# A minibinder against an Erysipelotrichaceae NUDIX hydrolase

The target was a NUDIX hydrolase from Erysipelotrichaceae.

Target sequence: EHRGGVAIALHDTDDTFFLVTQWRYAQRKPMLEFPAGKKEIGEEPFQTAQREIVEETGYAGKDWHYLGQMVPTPAYDEEVIDMYYAEKGEFLGQHLDPDEQLNVSKMKIDNLIEEIKEGKVTDAKTMVMAFLVREYMGEKQ

Starting binder sequence: SNPLEQAAYALLASFPHSADQFEKNKDNLSKEEVREDYRFFRRIRRLLREFFDPDDPEMRPVFDRMDRILRELERMQ

Backbone model:
Amino acid sequence: EHRGGVAIALHDTDDTFFLVTQWRYAQRKPMLEFPAGKKEIGEEPFQTAQREIVEETGYAGKDWHYLGQMVPTPAYDEEVIDMYYAEKGEFLGQHLDPDEQLNVSKMKIDNLIEEIKEGKVTDAKTMVMAFLVREYMGEKQ
Amino acid sequence: SNPLEQAAYALLASFPHSADQFEKNKDNLSKEEVREDYRFFRRIRRLLREFFDPDDPEMRPVFDRMDRILRELERMQ
């Protein structure tokens, strides 16, 4: 019984997106990722995305678009990640747990893709989302 | 060997789930949902072709199913 999770590409300006750097014990180093979180009991994926983006970045999302689903660990698990794009909305303030170690940064989507090609980004959902976001941004133009 | 190849495998593994969800829900999709699904499957096809050969016997069923879904979505728009 997997609750699933969400990941959010929150667009700032130009081609720049909010990213987080999280400590991942198994990797023994900080990991660059799109904001993400797990569903709570009774949440639909969109509700989770709206909650998590505020908690992690401090910003609400607006003008949301669904990017699709993925299974990040296909060999072991069928956990589903729902992926979203949103425009940056109102700043509401971060609500991190006291023991969370999470840094927010911004990066142009093309620079994130170069980091992926260089092997510096190893998070599967972030790799997939970067390419989906690039395609989405190209479609808007 | 290629870091992007790992991401492509994750996307490939996700495809059956996405395809199944389309088949299950297709009669209830709004026009906007049809356009969203069309864009999603088109993006998947484009990205997977960067790393996988459609004529590979293991890959042919995947691309054939994807192409069928895309044709159906085109008709629904």
């Amino acid at each position: 019984e997997h609750r699933g999770g969400v990941a959010i590409a929150l667009h700032d300006t130009d081609d720049t997106f909010f990213l987080v750097t999280q400590w991942r014990y198994a990797q023994r180093k900080p990991m660059l990722e799109f904001p993400a979180g797990k569903k709570e009991i009774g949440e639909e994926p969109f509700q989770t995305a709206q909650r998590e983006i505020v908690e992690e970045t401090g910003y609400a999302g607006k003008d949301w678009h669904y990017l699709g689903q993925m299974v990040p660990t296909p060999a072991y698990d069928e956990e589903v990640i729902d992926m979203y794009y949103a425009e940056k909305g109102e700043f509401l303030g971060q609500h991190l747990d006291p023991d969370e170690q999470l840094n927010v940064s911004k990066m142009k989507i093309d620079n994130l893709i170069e980091e992926i090609k260089e092997g510096k980004v190893t998070d599967a959902k972030t790799m997939v989302m970067a390419f989906l976001v690039r395609e989405y941004m190209g479609e808007k133009q | 060997s290629n870091p992007l190849e790992q991401a492509a495998y994750a996307l490939l593994a996700s495809f059956p789930h996405s395809a199944d969800q389309f088949e299950k829900n297709k009669d209830n999709l709004s026009k906007e949902e049809v356009r969203e699904d069309y864009r999603f499957f088109r993006r998947i096809r484009r990205l997977l072709r960067e790393f996988f050969d459609p004529d590979d016997p293991e890959m042919r069923p995947v691309f054939d199913r994807m192409d069928r879904i895309l044709r159906e979505l085109e008709r629904m728009q």

Every structure and binding outcome described here was predicted by computation rather than measured.

## 1. S14W

The binder bearing S14W was predicted to stick to the target worse than the starting design, which remained the baseline. The mutation put a bulky indole in place of a small hydroxyl side chain on the binder's first helix. Neither design could be placed reliably on the target, so no contacts explained the loss.

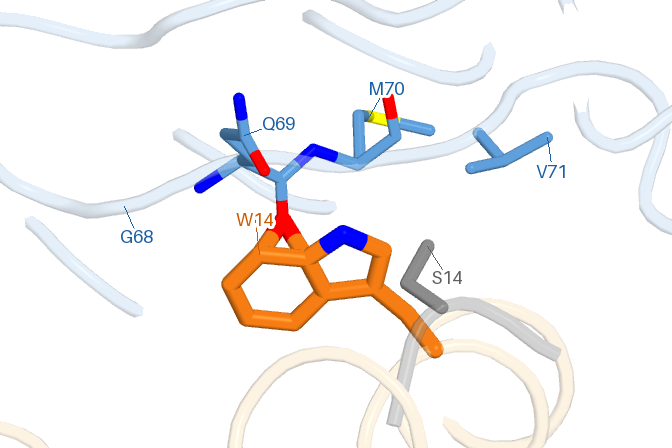
S14W with target Gly68, Gln69, Met70 and Val71, showing the old side chain in gray, the new one in orange and the target's residues in blue. Throughout, dashed lines are the polar contacts of just the one model drawn; the text counts only contacts that most of the models share.

## 2. S18D

The modelled interface after S18D was plausibly less stable, and the mutation was dropped. Aspartate added a negative charge to the first helix, but the binding geometry was uncertain with either residue, and the cause could not be traced.

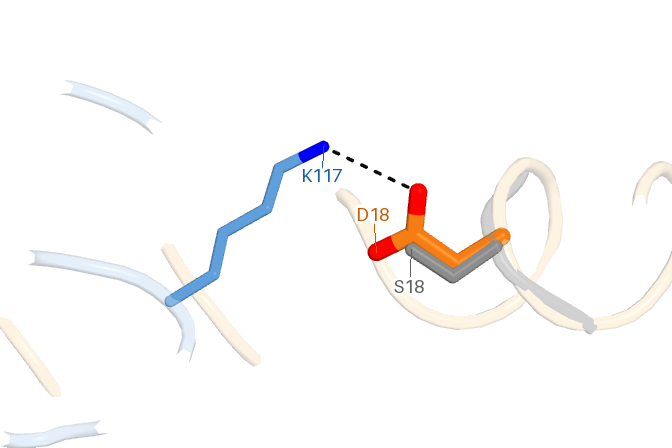
S18D with target Lys117, the old binder laid onto the new pose.

## 3. R42M

After R42M, the binder was expected to hold on to the target about as tightly as the baseline, which was retained. Exchanging a positive side chain on the second helix for a neutral, hydrophobic one left the binding mode unresolved.

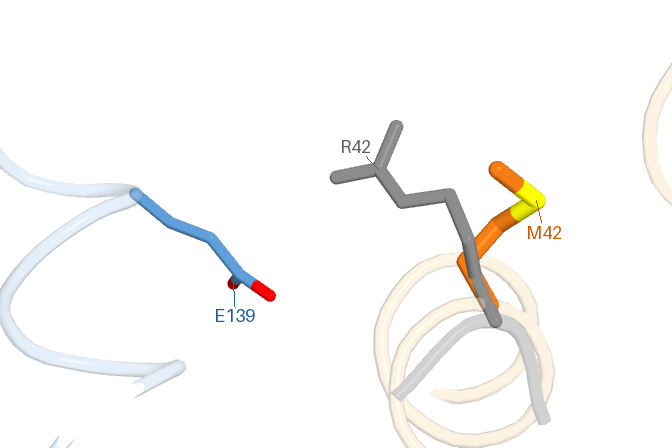
R42M with target Glu139.

## 4. H17W

With H17W, predicted recognition of the target improved, and this variant became the baseline. The histidine design had no well-defined position on the target, whereas Trp17, on the first helix, lay against target Gln69, Val71, Glu78 and Val80 and formed a hydrogen bond to Glu78. An indole offers both a broad nonpolar face, suited to valines, and an NH donor. Its larger surface probably provided an anchor that histidine could not.

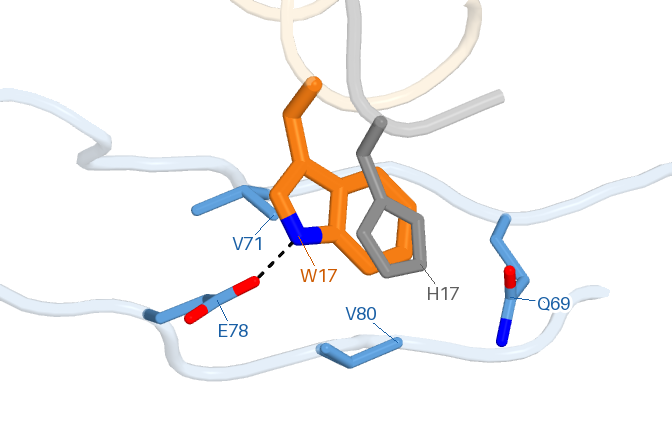
H17W with target Gln69, Val71, Glu78 and Val80.

## 5. R43K

R43K gave a far worse binder by prediction and was discarded. On the second helix, Arg43 had rested against target Phe131, Leu132 and Glu135 while forming a salt bridge with Glu139. With lysine, the complex lost its defined arrangement. Since the charge was conserved, the reach or the flat guanidinium group of arginine appeared to matter.

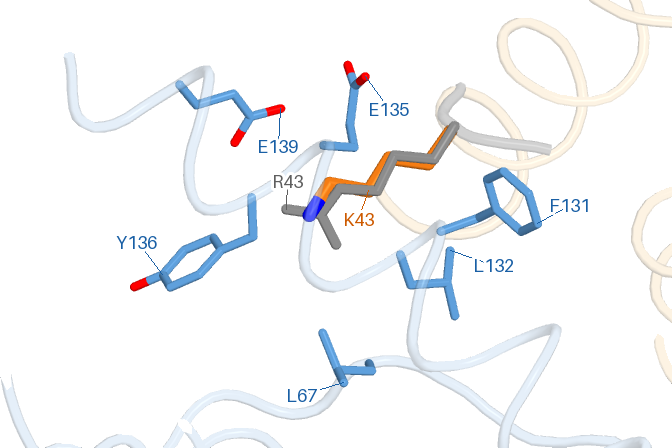
R43K with target Leu67, Phe131, Leu132, Glu135, Tyr136 and Glu139.

## 6. F40Y

According to the model, F40Y likely diminished binding greatly, so the baseline stood. Phe40, on the second helix, had sat against target Gly68, and the tyrosine variant could not be positioned with confidence. Glycine lets a ring approach the backbone closely, which may have left no room to accommodate or solvate an added hydroxyl.

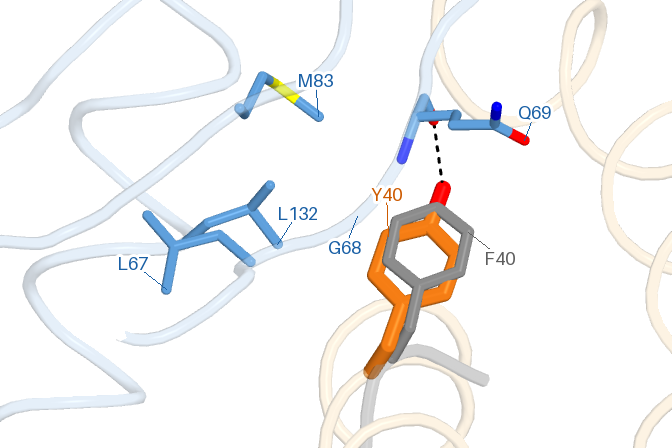
F40Y with target Leu67, Gly68, Gln69, Met83 and Leu132.

## 7. R39K, R43H and L47N

The binder bearing R39K, R43H and L47N was predicted to stick far worse than the baseline and was set aside. Among these second-helix residues, Arg39 had made no steady target contact, Arg43 had paired with target Glu139, and Leu47 had leaned on target Phe131. The variant had no dependable binding mode. Shortening residue 43 and making residue 47 polar could each have hurt, but their effects were not separated.

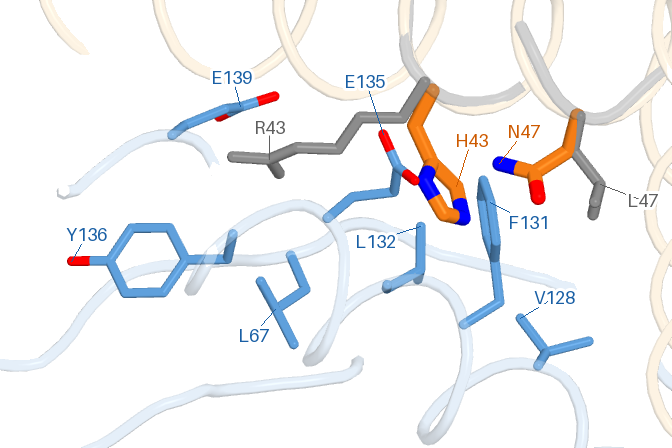
R43H and L47N with target Phe131, Leu132, Glu135, Glu139 and neighbours, the variant laid onto the earlier design's pose.

## 8. Q6M, A10L and L47V

The computed interface after Q6M, A10L and L47V was plausibly as stable as before, and none was carried forward. On the first helix, Met6 only grazed target Met127, which Gln6 had contacted more fully. Leu10 lay against target Ala124, whereas Ala10 had brushed Met70 and Val128. On the second helix, Val47 kept the contact with target Phe131 and added Glu135.

Elsewhere, binder Glu50 gained a salt bridge with target Arg134, while binder Arg43 lost contact with target Phe131 and Leu132. These and other shifts may have offset one another.

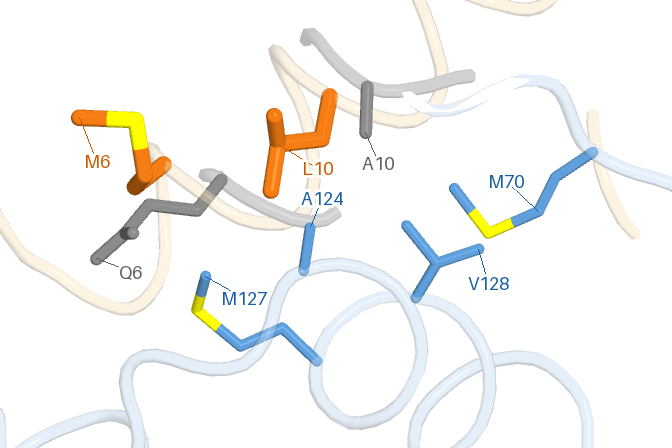
A10L and Q6M with target Met70, Ala124, Met127 and Val128.

## 9. L47F

After L47F, the binder was expected to hold the target much more loosely than the baseline did, and leucine was retained. Leu47 had fitted against target Phe131, but with phenylalanine no trustworthy placement emerged. Although aromatic rings can pair favorably, the larger, stiffer side chain probably did not fit this space.

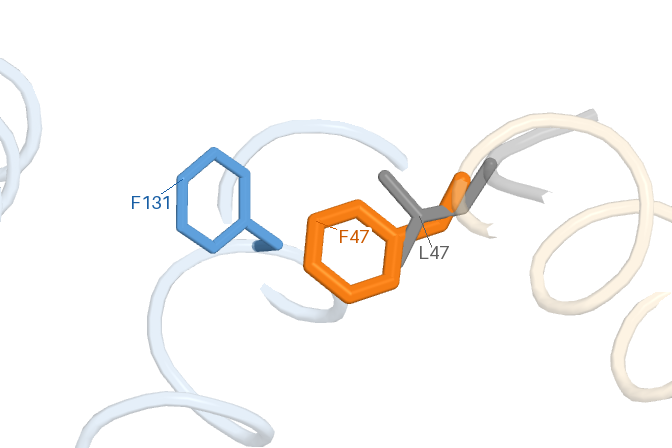
L47F with target Phe131.

## 10. P3G

With P3G, predicted recognition improved, and the mutation joined H17W in the baseline. Near the start of the first helix, Pro3 had pressed against target Ile113 and Lys117, whereas Gly3 only skimmed Ile116, Lys117 and Met127. Binder Glu50 gained a salt bridge with target Arg134, and binder Arg43 lost contact with target Phe131. Removing the proline ring may have let the binder settle more favorably as a whole, despite the lighter local contact.

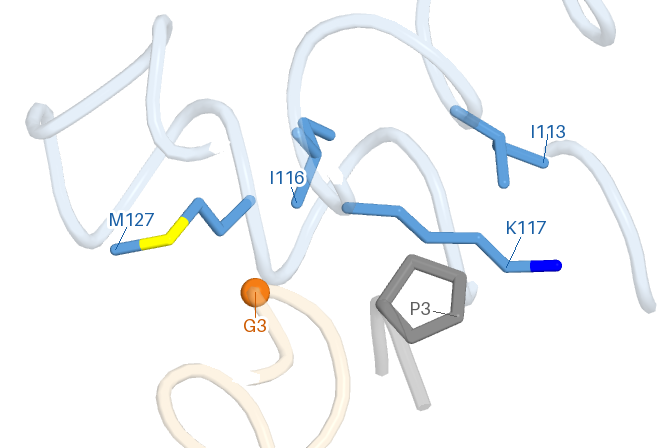
P3G with target Ile113, Ile116, Lys117 and Met127.

## 11. E5Q, S18N and E36D

E5Q, S18N and E36D together gave a better predicted binder, which became the baseline. On the first helix, residue 5 had no persistent target contact in either form, while Asn18 formed a hydrogen bond to the backbone of target Gln69, a residue Ser18 had scarcely reached. On the second helix, Asp36 lay against target Tyr66, as Glu36 had. The hydrogen bond from the longer, neutral amide was a plausible contributor, but no variant isolated it.

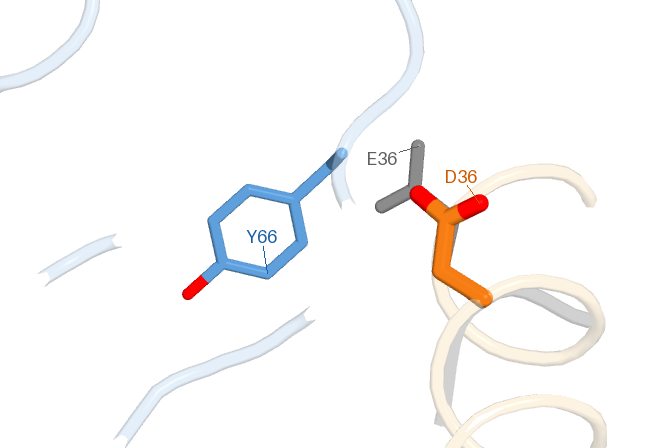
E36D with target Tyr66.

## 12. L47F

In the model, L47F on the updated baseline likely weakened binding severely, and it was not kept. This time Phe47 did lie against target Phe131, just as Leu47 had. The contacts therefore did not explain the loss, although a strained fit of the larger ring remained possible.

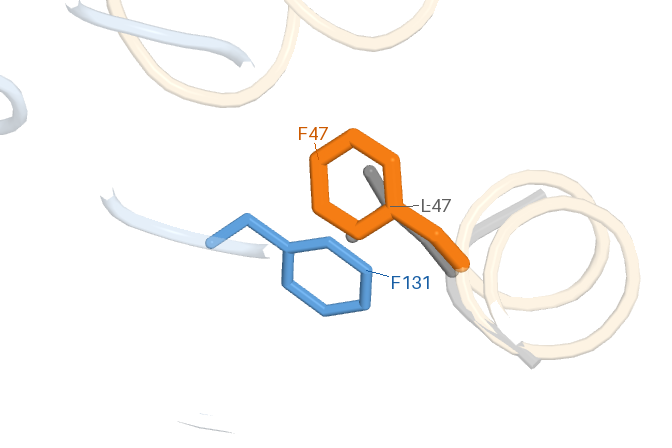
L47F with target Phe131.

## 13. A13G, F40L and R43K

The binder bearing A13G, F40L and R43K was computed to stick far worse than the baseline, which stayed in place. Ala13, on the first helix, had lightly touched target Pro74, and Phe40 had covered target Gly68. Arg43 had spanned target Phe131, Leu132, Glu135 and Tyr136 and paired with Glu139. The variant's orientation on the target was unresolved. R43K had already been damaging alone, so any further cost of a flexible glycine or a lost aromatic ring could not be judged.

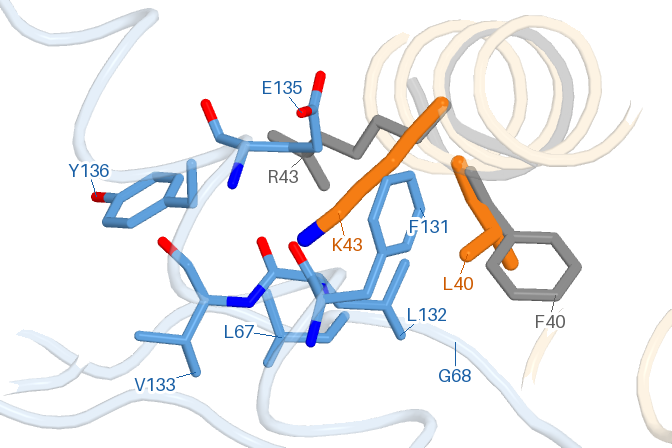
R43K and F40L with target Gly68, Phe131, Leu132, Glu135, Tyr136 and neighbours, the variant laid onto the earlier design's pose.

## 14. R43Q

The modelled interface after R43Q was plausibly far less stable, and arginine was kept. Gln43 still met target Leu132 and Glu135, but lacked arginine's contacts with Phe131 and Tyr136 and its salt bridge with Glu139. Binder Arg39 took up the Tyr136 contact and the Glu139 bridge without rescuing the variant. Together with the lysine result, this suggested that position 43 needed both the charge and the shape of arginine.

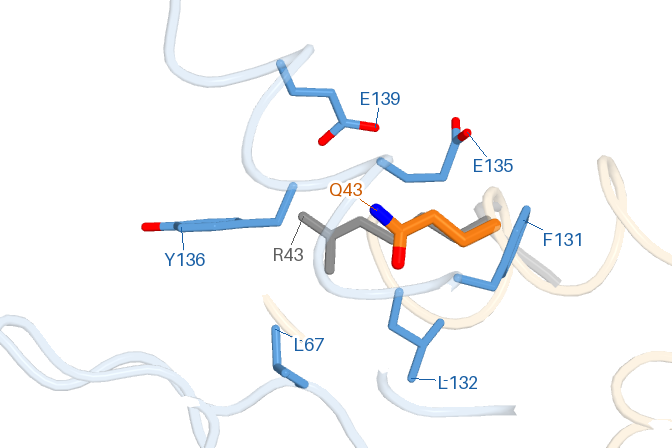
R43Q with target Leu67, Phe131, Leu132, Glu135, Tyr136 and Glu139.

## 15. S14T

After S14T, the binder was predicted to hold on more tightly, and the mutation entered the baseline. Ser14 had contacted target Met70 and formed a hydrogen bond to the backbone of Val71. Thr14 instead rested on target Val128, a suitable partner for its added methyl group.

Elsewhere, binder Ser1 gained a hydrogen bond to the backbone of target Lys117, Leu11 reached target Phe131, and Leu47 reached target Glu135. Binder Gln6 eased away from target Met127, and Arg42 lost a salt bridge with target Glu139. A small increase in bulk seemed to seat the helix better, whereas the much larger tryptophan had been unfavorable in the starting design.

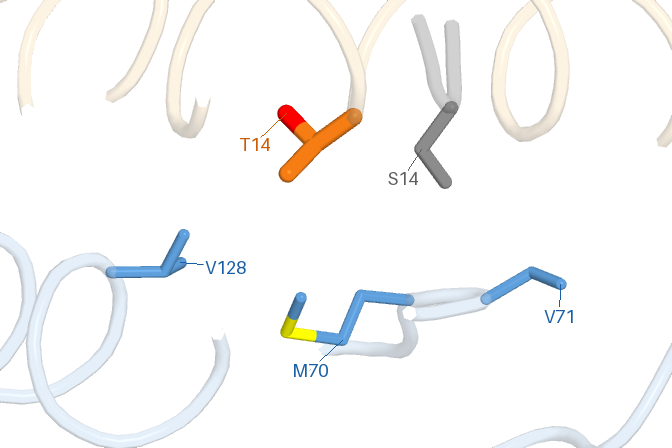
S14T with target Met70, Val71 and Val128.

## 16. L47F

When L47F was made on the baseline carrying Thr14, predicted recognition deteriorated sharply, and the variant was rejected. Leu47 had nestled against target Phe131 and Glu135, while phenylalanine left the binding geometry uncertain. The same outcome on three different baselines pointed to a limit on size or shape at this position.

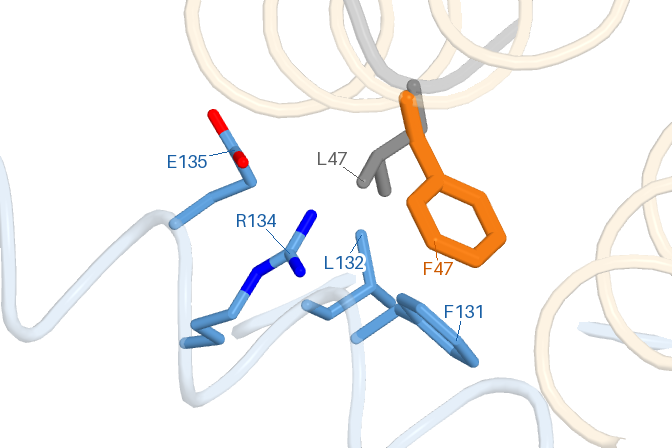
L47F with target Phe131, Leu132, Arg134 and Glu135, the variant laid onto the earlier design's pose.

## 17. Q6R, L11V and F51L

Q6R, L11V and F51L brought essentially no change in predicted binding and were not adopted. Arg6, like Gln6, made only marginal contact with target Met127. Further along the first helix, the shorter Val11 merely brushed target Val128 and Phe131, which Leu11 had engaged fully. On the second helix, Leu51 preserved the contact of Phe51 with target Phe131. Smaller hydrophobic side chains thus seemed tolerable at positions 11 and 51, at least in this combination.

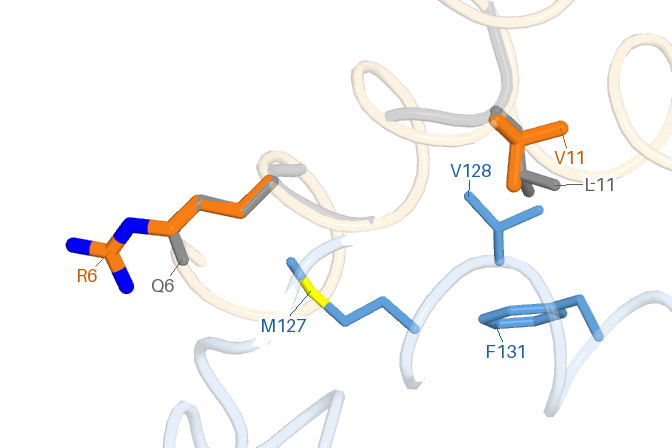
L11V and Q6R with target Met127, Val128 and Phe131.

## 18. A10S

By the model's account, A10S likely reduced binding by a wide margin, leaving the baseline unchanged. Ala10 had grazed target Val128, and Ser10 made similarly faint contact with Met70, Ala124 and Val128. The hydroxyl may have been costly to bury among these nonpolar residues, and serine also favors a helix less than alanine does.

Contacts shifted along the first helix as well. Binder Gly3 gained a backbone hydrogen bond with target Ile116, and Gln6 and Ala7 settled against target Met127 and Val128, respectively. However, binder Ser1 lost its hydrogen bond to target Lys117, Leu11 parted from target Phe131, and Thr14 from target Val128.

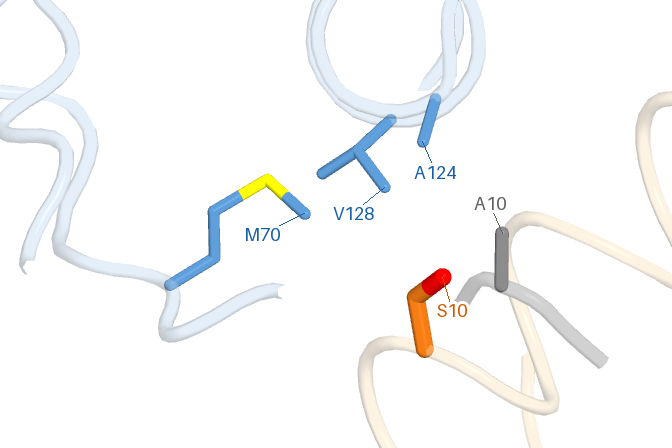
A10S with target Met70, Ala124 and Val128.

## The resulting design and the target's preferences

The best design was variant 15, which carried P3G, E5Q, S14T, H17W, S18N and E36D. It was predicted to bind far better than the starting design, with a confidently modelled interface.

Final binder sequence: SNGLQQAAYALLATFPWNADQFEKNKDNLSKEEVRDDYRFFRRIRRLLREFFDPDDPEMRPVFDRMDRILRELERMQ

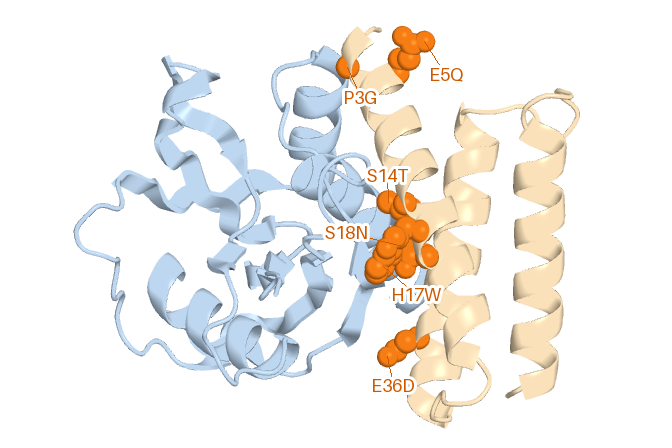
The whole final complex, with the target in pale blue, the binder in pale orange and the side chains that differ from the start as orange spheres.

On the binder's first helix, the predictions favored tryptophan at position 17, against target Gln69, Val71 and Val80. Small or medium side chains with nonpolar surface, Ala7, Leu11 and Thr14, covered the patch formed by target Met127, Val128 and Phe131. Asn18 supplied a hydrogen bond to the backbone of target Gln69, although it was tested only alongside other mutations. Glycine was preferred to proline at position 3, near where binder Ser1 and Leu4 met target Lys117.

On the second helix, the predictions favored arginine at position 43, lying across target Leu132, Glu135 and Tyr136 and pairing with Glu139. They also favored phenylalanine over tyrosine at position 40 and, against target Phe131, an aliphatic residue at 47 and a hydrophobic one at 51. Binder Asp36 contacted target Tyr66. Salt bridges from binder Arg46 to target Glu135 and Glu139, and from binder Glu50 to target Arg134, completed the interface, though neither binder residue was varied and Glu50 also sat near the like charge of target Glu135.

The changes most clearly disfavored by prediction were lysine or glutamine at binder position 43, phenylalanine at 47, and an added hydroxyl at 10 or 40. Tryptophan at 14 and aspartate at 18 were also disfavored, but were tried only before a defined binding mode had emerged.